Side-chain swaps in a minibinder against a bacterial YdhG-like domain-containing protein

The target, a bacterial YdhG-like domain-containing protein or one domain of it, had the sequence: MATKGFDKLLGKYPADVQSLALDARRFILESLPSAEESVDESAPVVGYGYGSGYKGIICTLILSKSGVKLGLARAAELPDPDGLLEGSGKVHRYVQLYTAADLRKPGLRQLLKMAKAAWQARGGQEQRRTAP

The starting design, a 72-residue minibinder, had the sequence: QSLILTPKDLKKFIKKVVRFLFAFGLDGSSFSIKEFIEAVEYALNKNRKFFSKKEINFLEDMLEDLKEEEAQ

The two are predicted to dock like this:
Amino acid sequence: MATKGFDKLLGKYPADVQSLALDARRFILESLPSAEESVDESAPVVGYGYGSGYKGIICTLILSKSGVKLGLARAAELPDPDGLLEGSGKVHRYVQLYTAADLRKPGLRQLLKMAKAAWQARGGQEQRRTAP
Amino acid sequence: QSLILTPKDLKKFIKKVVRFLFAFGLDGSSFSIKEFIEAVEYALNKNRKFFSKKEINFLEDMLEDLKEEEAQ
Repeated sequence: MATKGFDKLLGKYPADVQSLALDARRFILESLPSAEESVDESAPVVGYGYGSGYKGIICTLILSKSGVKLGLARAAELPDPDGLLEGSGKVHRYVQLYTAADLRKPGLRQLLKMAKAAWQARGGQEQRRTAP
Repeated sequence: QSLILTPKDLKKFIKKVVRFLFAFGLDGSSFSIKEFIEAVEYALNKNRKFFSKKEINFLEDMLEDLKEEEAQ
């Protein structure tokens, strides 16, 4: 189930892109347990990560008329044995998604997990829950 | 040309920087990385009072990455 801001953002895009974005969102939340979602309708961009602020962003969704970019924080430094990363930035990179099948590419979930691990290595901390 | 933006318009422009950084190279933006740096610095130096402490910290951290992208 998507947040209200996410649904409003989706309404600006074709139906196939909306469906893909929902699939990508589900994939992210399954890969990053308890991740916080931040929707910026004016950018537009959707961020996922832990804690507030820029440094807490692990990945993003950037929608276009033809597909969805899954941005990965500081992915230029990550191993990419399956060649999934695109873009020419020195800091962040992305994986281009056109269909739901692209979310099943080998290595994609591992890339996302490595982005989280790199964030932890930089001092990132998930919210600690004090169970009862 | 120097533009005077309302704080609201400045906030909207700066949010595009996140999108630019994560989709670098294929964003279709006509703005250069230097222009994005100038906008963030304008927010931090001339418009600081219109941003919360969390927003200021966000901009400062994002500026570090922008400058890393600019450096060769």

The site spanned several target strands, their adjoining loops and the helical residues Y54 and K55. From binder helix 1, F22 lay among target I57, T60, G71, L72, A73 and H92, while R19 hydrogen-bonded to the backbone of target P44. Binder helix 3 set F58, D61 and M62 against target Y54 and presented acidic side chains to target R74 and the G89 to H92 loop. All structures and binding outcomes here were computed, not measured. Each candidate was built on the best design so far, the incumbent.

Given L21->M + F24->W + E68->D, the first candidate was expected to fall far short of the starting design in binding. It could not be placed reliably on the target. Originally, L21 had rested on target Y54, F24 had grazed target S88, and E68 had formed a salt bridge with target R74. The effects of the swaps could not be separated.

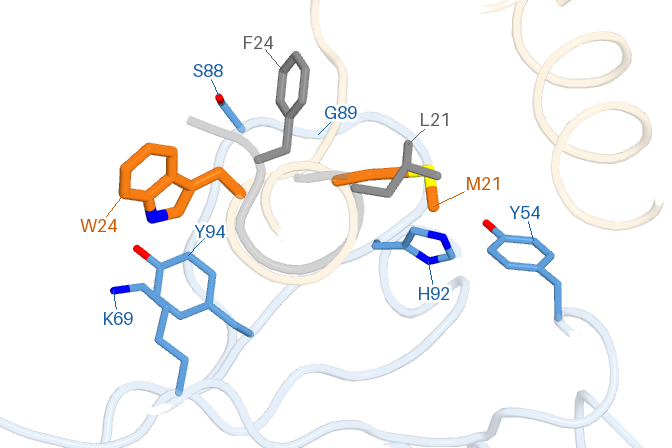
F24->W and L21->M, with old side chains in gray, new ones in orange and target residues, including Y54, S88 and H92, in blue. Throughout, dashed lines are the polar contacts of just the one model drawn; some don't hold up in repeat predictions, and the text doesn't count them.

Incorporating E68->Y was predicted to reduce affinity sharply. The glutamate had paired with target R74 and lain against target V91, whereas the tyrosine variant had no dependable binding mode. Replacing a negative charge with a bulky neutral ring beside an arginine was a plausible cause.

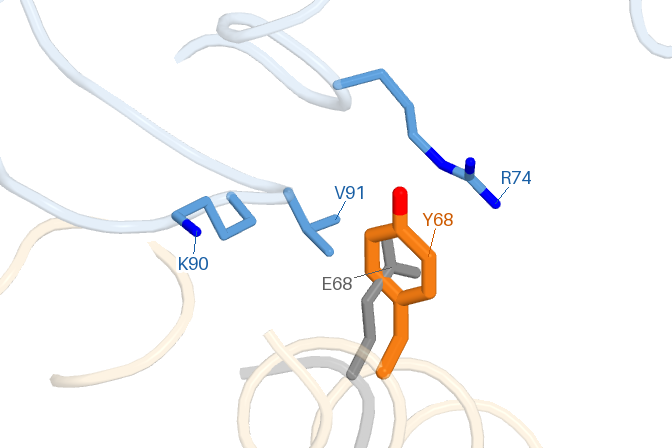
E68->Y beside target R74, K90 and V91.

The A23->G variant was modelled as binding more tightly than the incumbent, and replaced it. The alanine in helix 1 had pressed against target I62; glycine only brushed target I62 and Y94, and binder K16 gained a hydrogen bond to the backbone of target S42. Removing the methyl group may have let the helix settle more favorably.

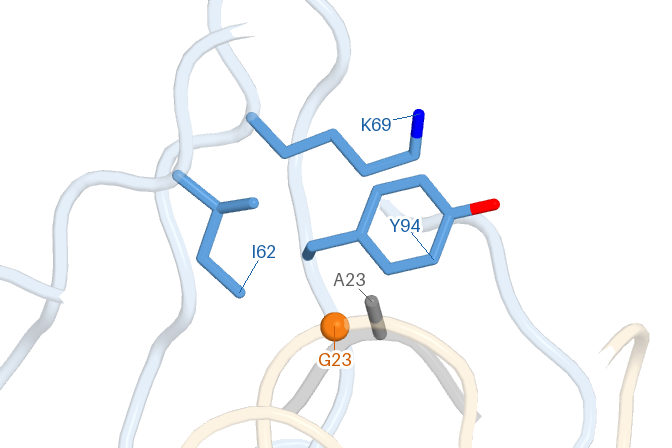
A23->G beside target I62, K69 and Y94.

Given E69->D, the candidate was expected to bind far more weakly than the incumbent. E69 in helix 3 had lain along target G89, K90 and V91, hydrogen-bonding to the backbone of K90 and V91. No reliable complex emerged with aspartate, which is one methylene shorter and may have reached that loop less easily.

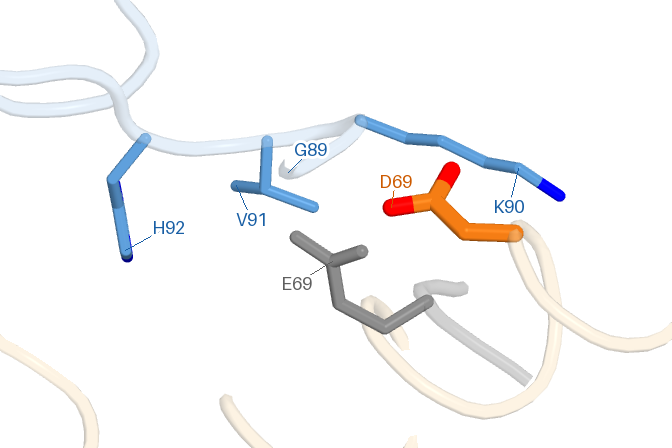
E69->D, with the variant laid onto the earlier design's pose, beside target G89, K90, V91 and H92.

Incorporating D65->I was predicted to lower affinity greatly. D65 in helix 3 had hydrogen-bonded to target Y54 and H92 and formed a salt bridge with target R74. An isoleucine side chain could supply none of these polar interactions, which probably explained why the variant's placement was uncertain.

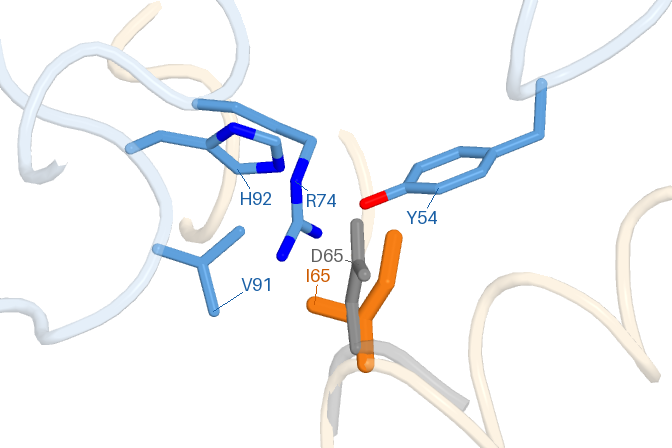
D65->I, with the variant laid onto the earlier design's pose, beside target Y54, R74, V91 and H92.

The D9->E variant was expected to bind about as well as the incumbent and was not retained. Neither acid at this helix 1 position made persistent contact with the target, so the added length apparently mattered little.

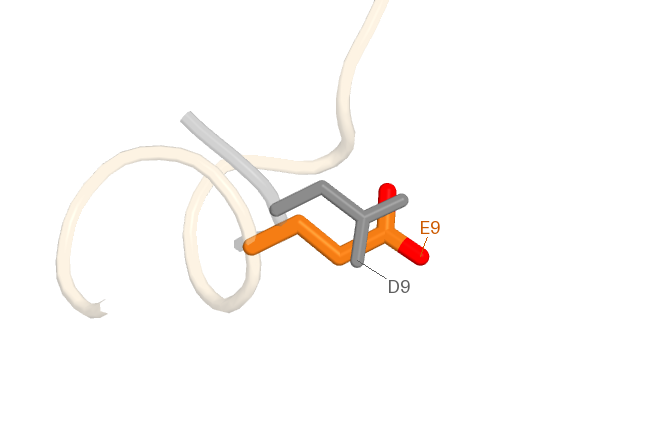
D9->E, with no target residue close enough to be drawn.

Given A71->G, the candidate was expected to roughly equal the incumbent in binding and was set aside. Both residues, near the end of helix 3, only skimmed target K90, suggesting that the methyl group contributed little.

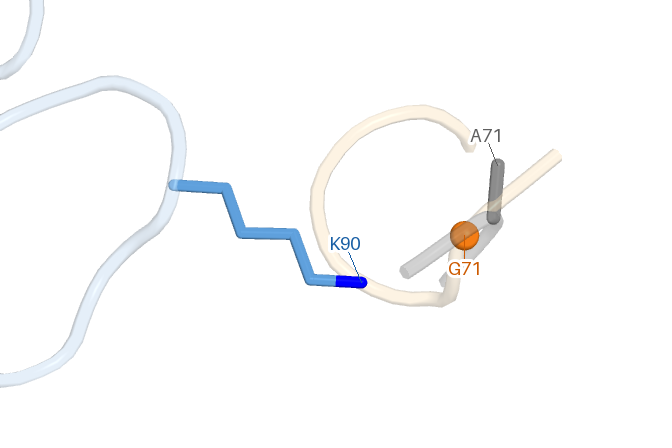
A71->G beside target K90.

Incorporating D65->E was predicted to weaken binding severely. Glutamate kept the hydrogen bonds to target Y54 and H92 and the salt bridge with target R74, but lost contact with target V91. Binder F22 gained contact with target Y54, while binder K16 and F58 lost their respective interactions with target S42 and I57. Accommodating the longer side chain probably disturbed the fit elsewhere, even with the charge preserved.

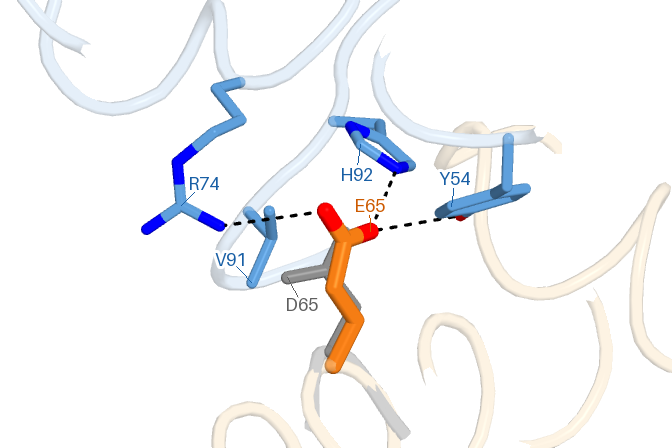
D65->E beside target Y54, R74, V91 and H92.

The G25->K + L26->D + N57->K variant was modelled as binding more tightly and became the incumbent, carrying A23->G with it. None of the replaced residues had engaged the target consistently. In the loop after helix 1, D26 now lay against target Y94 and hydrogen-bonded to it, and K25 grazed target S88; K57 in helix 3 made no lasting contact. A carboxylate suits a tyrosine hydroxyl, but the gain could not be assigned to any one swap.

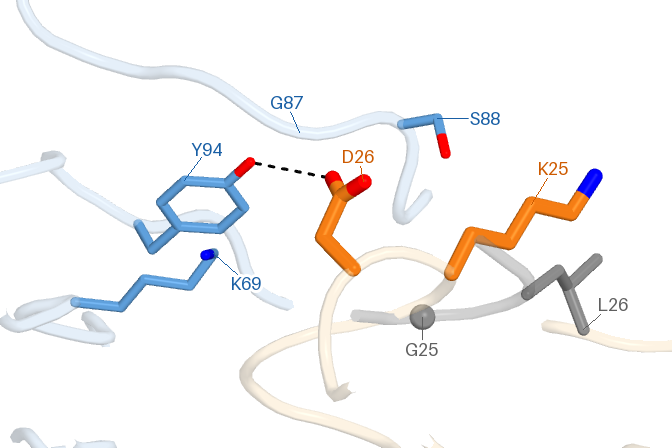
L26->D and G25->K, with the old binder laid onto the new pose, beside target K69, G87, S88 and Y94.

Given V18->I + L21->M + E69->D, the candidate was expected to fall far below the incumbent in binding. Position 18 in helix 1 met the target only lightly before and after, while M21 contacted target H92 where leucine had contacted Y54. D69 kept the backbone hydrogen bonds but no longer nestled against target G89 and K90. Binder K15 gained a salt bridge with target D40, and binder K16 lost its hydrogen bonds to the backbone of target S42 and A43, suggesting an altered seating of helix 1.

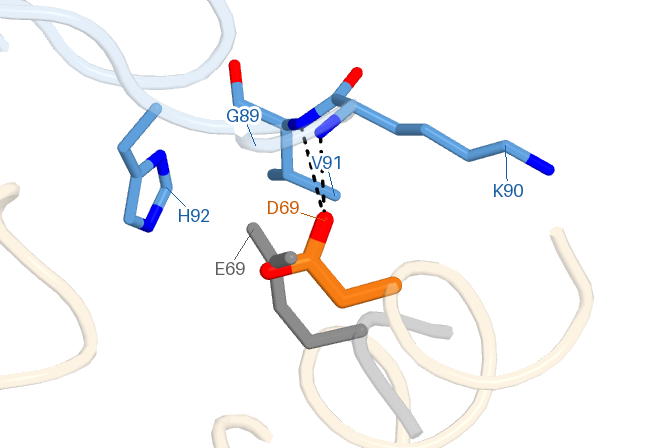
E69->D beside target G89, K90, V91 and H92.

Incorporating E69->D alone into this incumbent was predicted to reduce affinity. Aspartate held only the hydrogen bond to the backbone of target K90. Binder R19 also lost contact with target V45, and binder D26 with target Y94. The penalty was milder than on the earlier design, but again implied that glutamate's reach mattered.

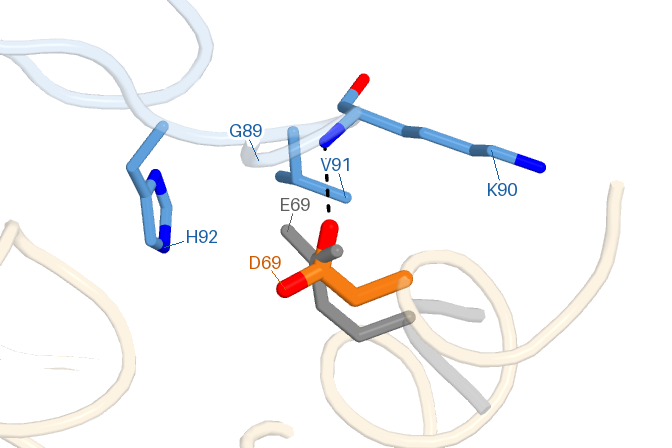
E69->D with the target loop residues G89 to H92.

The L21->M variant was expected to bind much less tightly than the incumbent. The helix 1 side chain exchanged target Y54 for target H92, and binder K16 lost its hold on target S42 and A43. Branched leucine seemed to fit the tyrosine better than the longer, more flexible methionine, although both are hydrophobic.

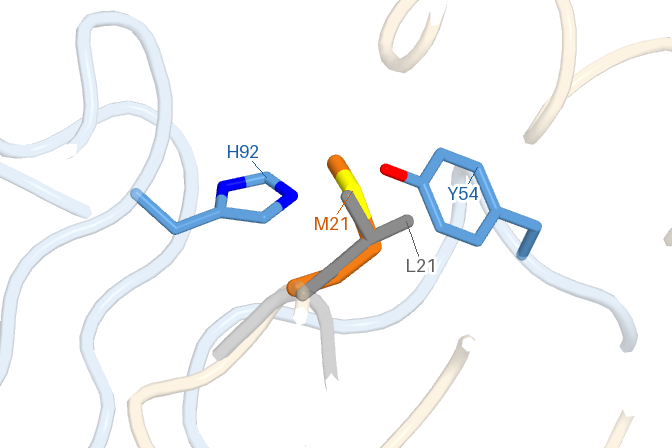
L21->M beside target Y54 and H92.

Given F24->G + D27->G + E69->D, the candidate was expected to trail the incumbent in binding by a wide margin. In the binder loop, F24 had rested on target G89, whereas G24 merely brushed target I62; position 27 had no lasting contact either way. D69 kept its backbone hydrogen bonds with reduced packing, binder L21 gained contact with target H92, and binder K16 parted from target S42 and A43. Extra loop flexibility may have compounded the cost of E69->D.

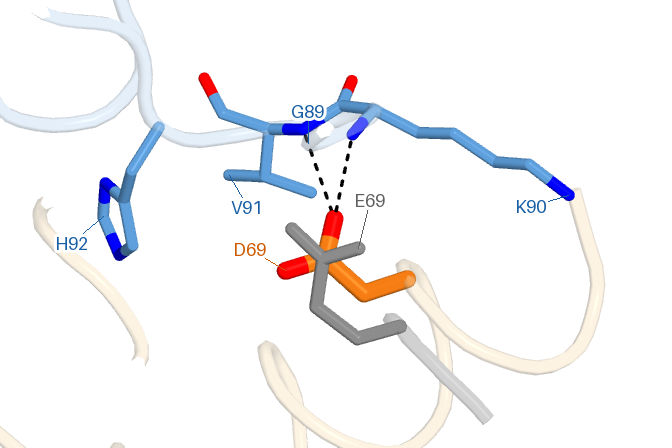
E69->D near target G89, K90, V91 and H92.

Incorporating L21->M + F24->G + N47->Q was predicted to lower affinity. M21 again met target H92 instead of Y54, G24 gave up target G89 for a light touch on Y94, and position 47 in helix 2 stayed out of the interface. Binder K15 and G23 gained hydrogen bonds to target S42 and K69, respectively, while binder K16 lost its bonds to the target backbone. The new bonds may have explained why the penalty was smaller than for L21->M alone.

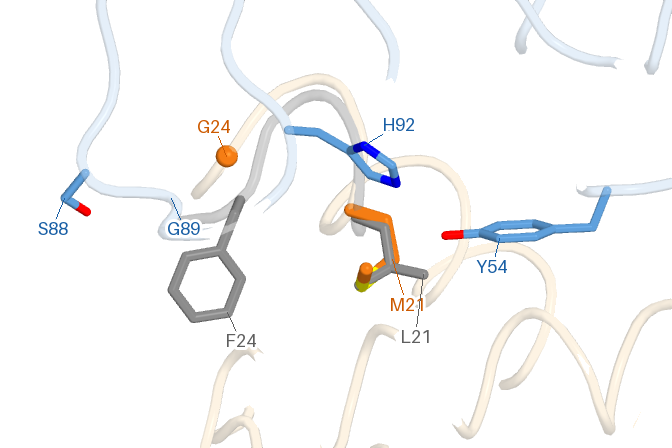
L21->M and F24->G beside target Y54, S88, G89 and H92.

The F22->L variant was modelled as binding far less tightly than the incumbent. Of the target patch that the phenyl ring had covered, comprising I57, T60, G71, L72, A73 and H92, leucine retained only H92. Binder K15 gained a salt bridge with target D40, but binder K16 lost its bonds to target S42 and A43. The smaller side chain apparently could not fill this largely nonpolar pocket.

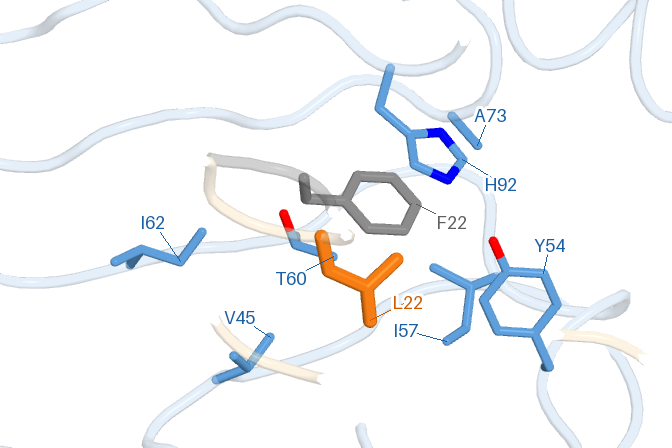
F22->L among target residues including I57, T60, A73 and H92.

Given K15->Q + F24->Q + D65->T, the candidate was expected to fall short of the incumbent in binding. Q15 in helix 1 preserved contact with target D40. Q24 stayed on target G89, reached target Y94 and hydrogen-bonded to the backbone of target H92, while binder D26 lost target Y94. T65 kept the hydrogen bond to target Y54 but lost that to H92 and the salt bridge with R74. The missing charge was a plausible cause, though it was not isolated.

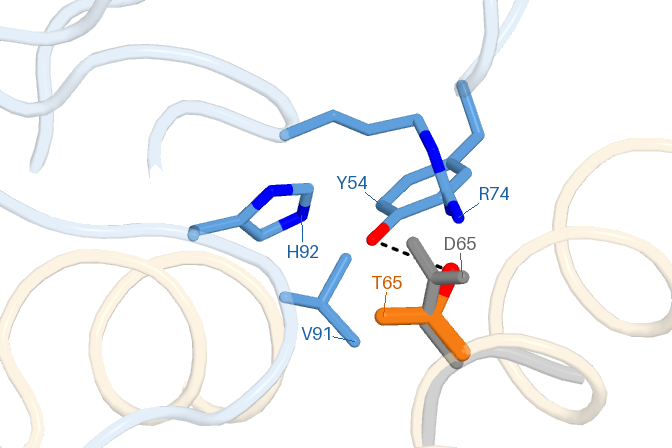
D65->T beside target Y54, R74, V91 and H92.

Incorporating F22->I was predicted to cut affinity steeply. Isoleucine lay against target V45 instead of occupying the phenylalanine pocket, and the binder shifted on the target. New helix 1 contacts, including a salt bridge from binder K15 to target D40, accompanied the loss of binder K16's bonds to target S42 and A43. As with leucine, an aliphatic group seemed a poor substitute for the broad, flat ring.

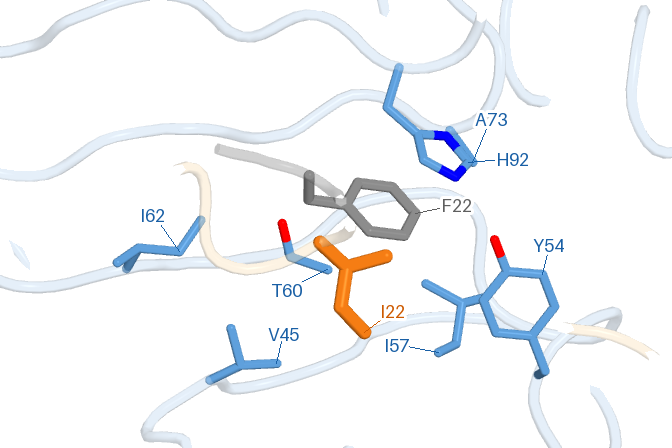
F22->I among target residues including V45, I57, T60, A73 and H92.

The K15->S + M62->P + E69->S variant was expected to bind much more weakly than the incumbent. S15 hydrogen-bonded to target D40, which lysine had leaned on, and P62 kept methionine's contact with target Y54. S69, however, only grazed target K90 and V91, without the backbone hydrogen bonds. Both that loss and proline's tendency to disrupt a helix could have contributed.

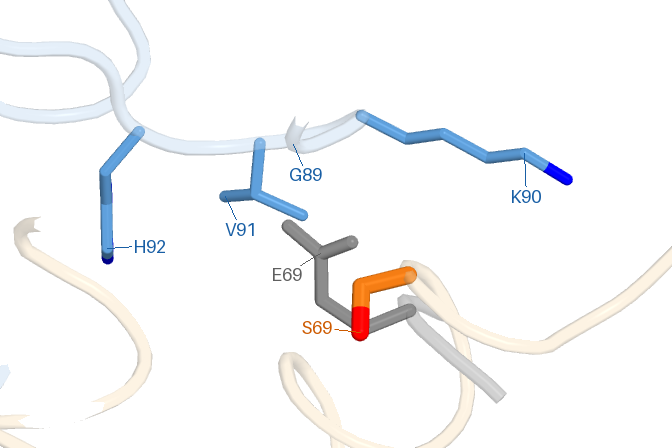
E69->S beside target G89, K90, V91 and H92.

Given K25->G, the candidate was expected to roughly match the incumbent in binding and was not adopted. Either residue only brushed target S88, while binder D26 traded its hydrogen bond to target Y94 for a salt bridge with target K69. The lysine at binder position 25 therefore appeared unnecessary for the earlier gain.

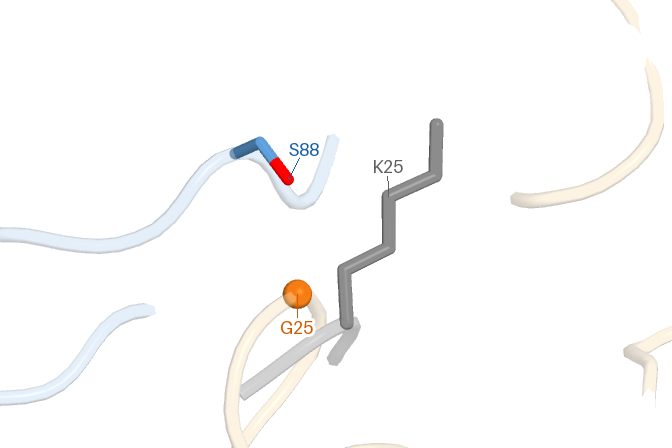
K25->G beside target S88.

The best design overall carried A23->G + G25->K + L26->D + N57->K. Its interface was modelled with confidence, and it was predicted to bind far better than the starting design. Its sequence was: QSLILTPKDLKKFIKKVVRFLFGFKDDGSSFSIKEFIEAVEYALNKNRKFFSKKEIKFLEDMLEDLKEEEAQ

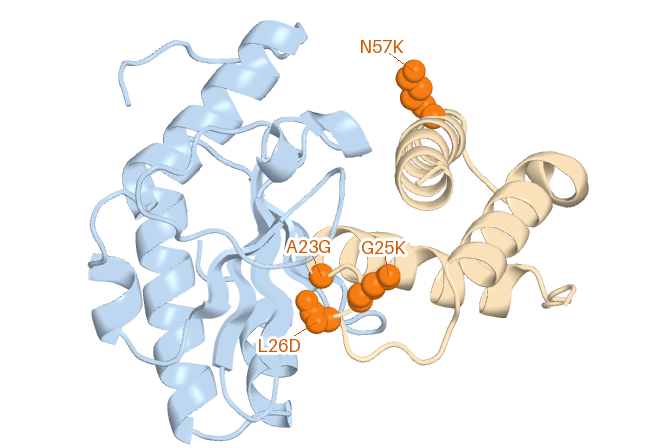
The whole final complex, with the target in pale blue, the binder in pale orange and side chains that differ from the start as orange spheres.

Taken together, the predictions favored a closely fitted hydrophobic center on binder helix 1: an aromatic ring at position 22 for the pocket around target I57, T60, A73 and H92, and leucine at 21 against target Y54. Glycine was preferred to alanine at binder position 23. Hydrogen bonds from binder K16 to the backbone of target S42 and A43 disappeared in many poorer candidates, although K16 itself was never swapped. In the binder loop, aspartate at 26 could pair with target Y94 or K69, but its benefit was never separated from N57->K. Binder positions 9, 25 and 71 tolerated the swaps tried.

On binder helix 3, the predictions favored acids of particular lengths: aspartate at 65 for target Y54, R74 and H92, glutamate at 68 for target R74, and glutamate at 69 for the backbone of target K90 and V91. They argued against removing these charges, and equally against several conservative-looking swaps in the binder: lengthening D65, shortening E69, placing methionine at 21, or replacing F22 with leucine or isoleucine.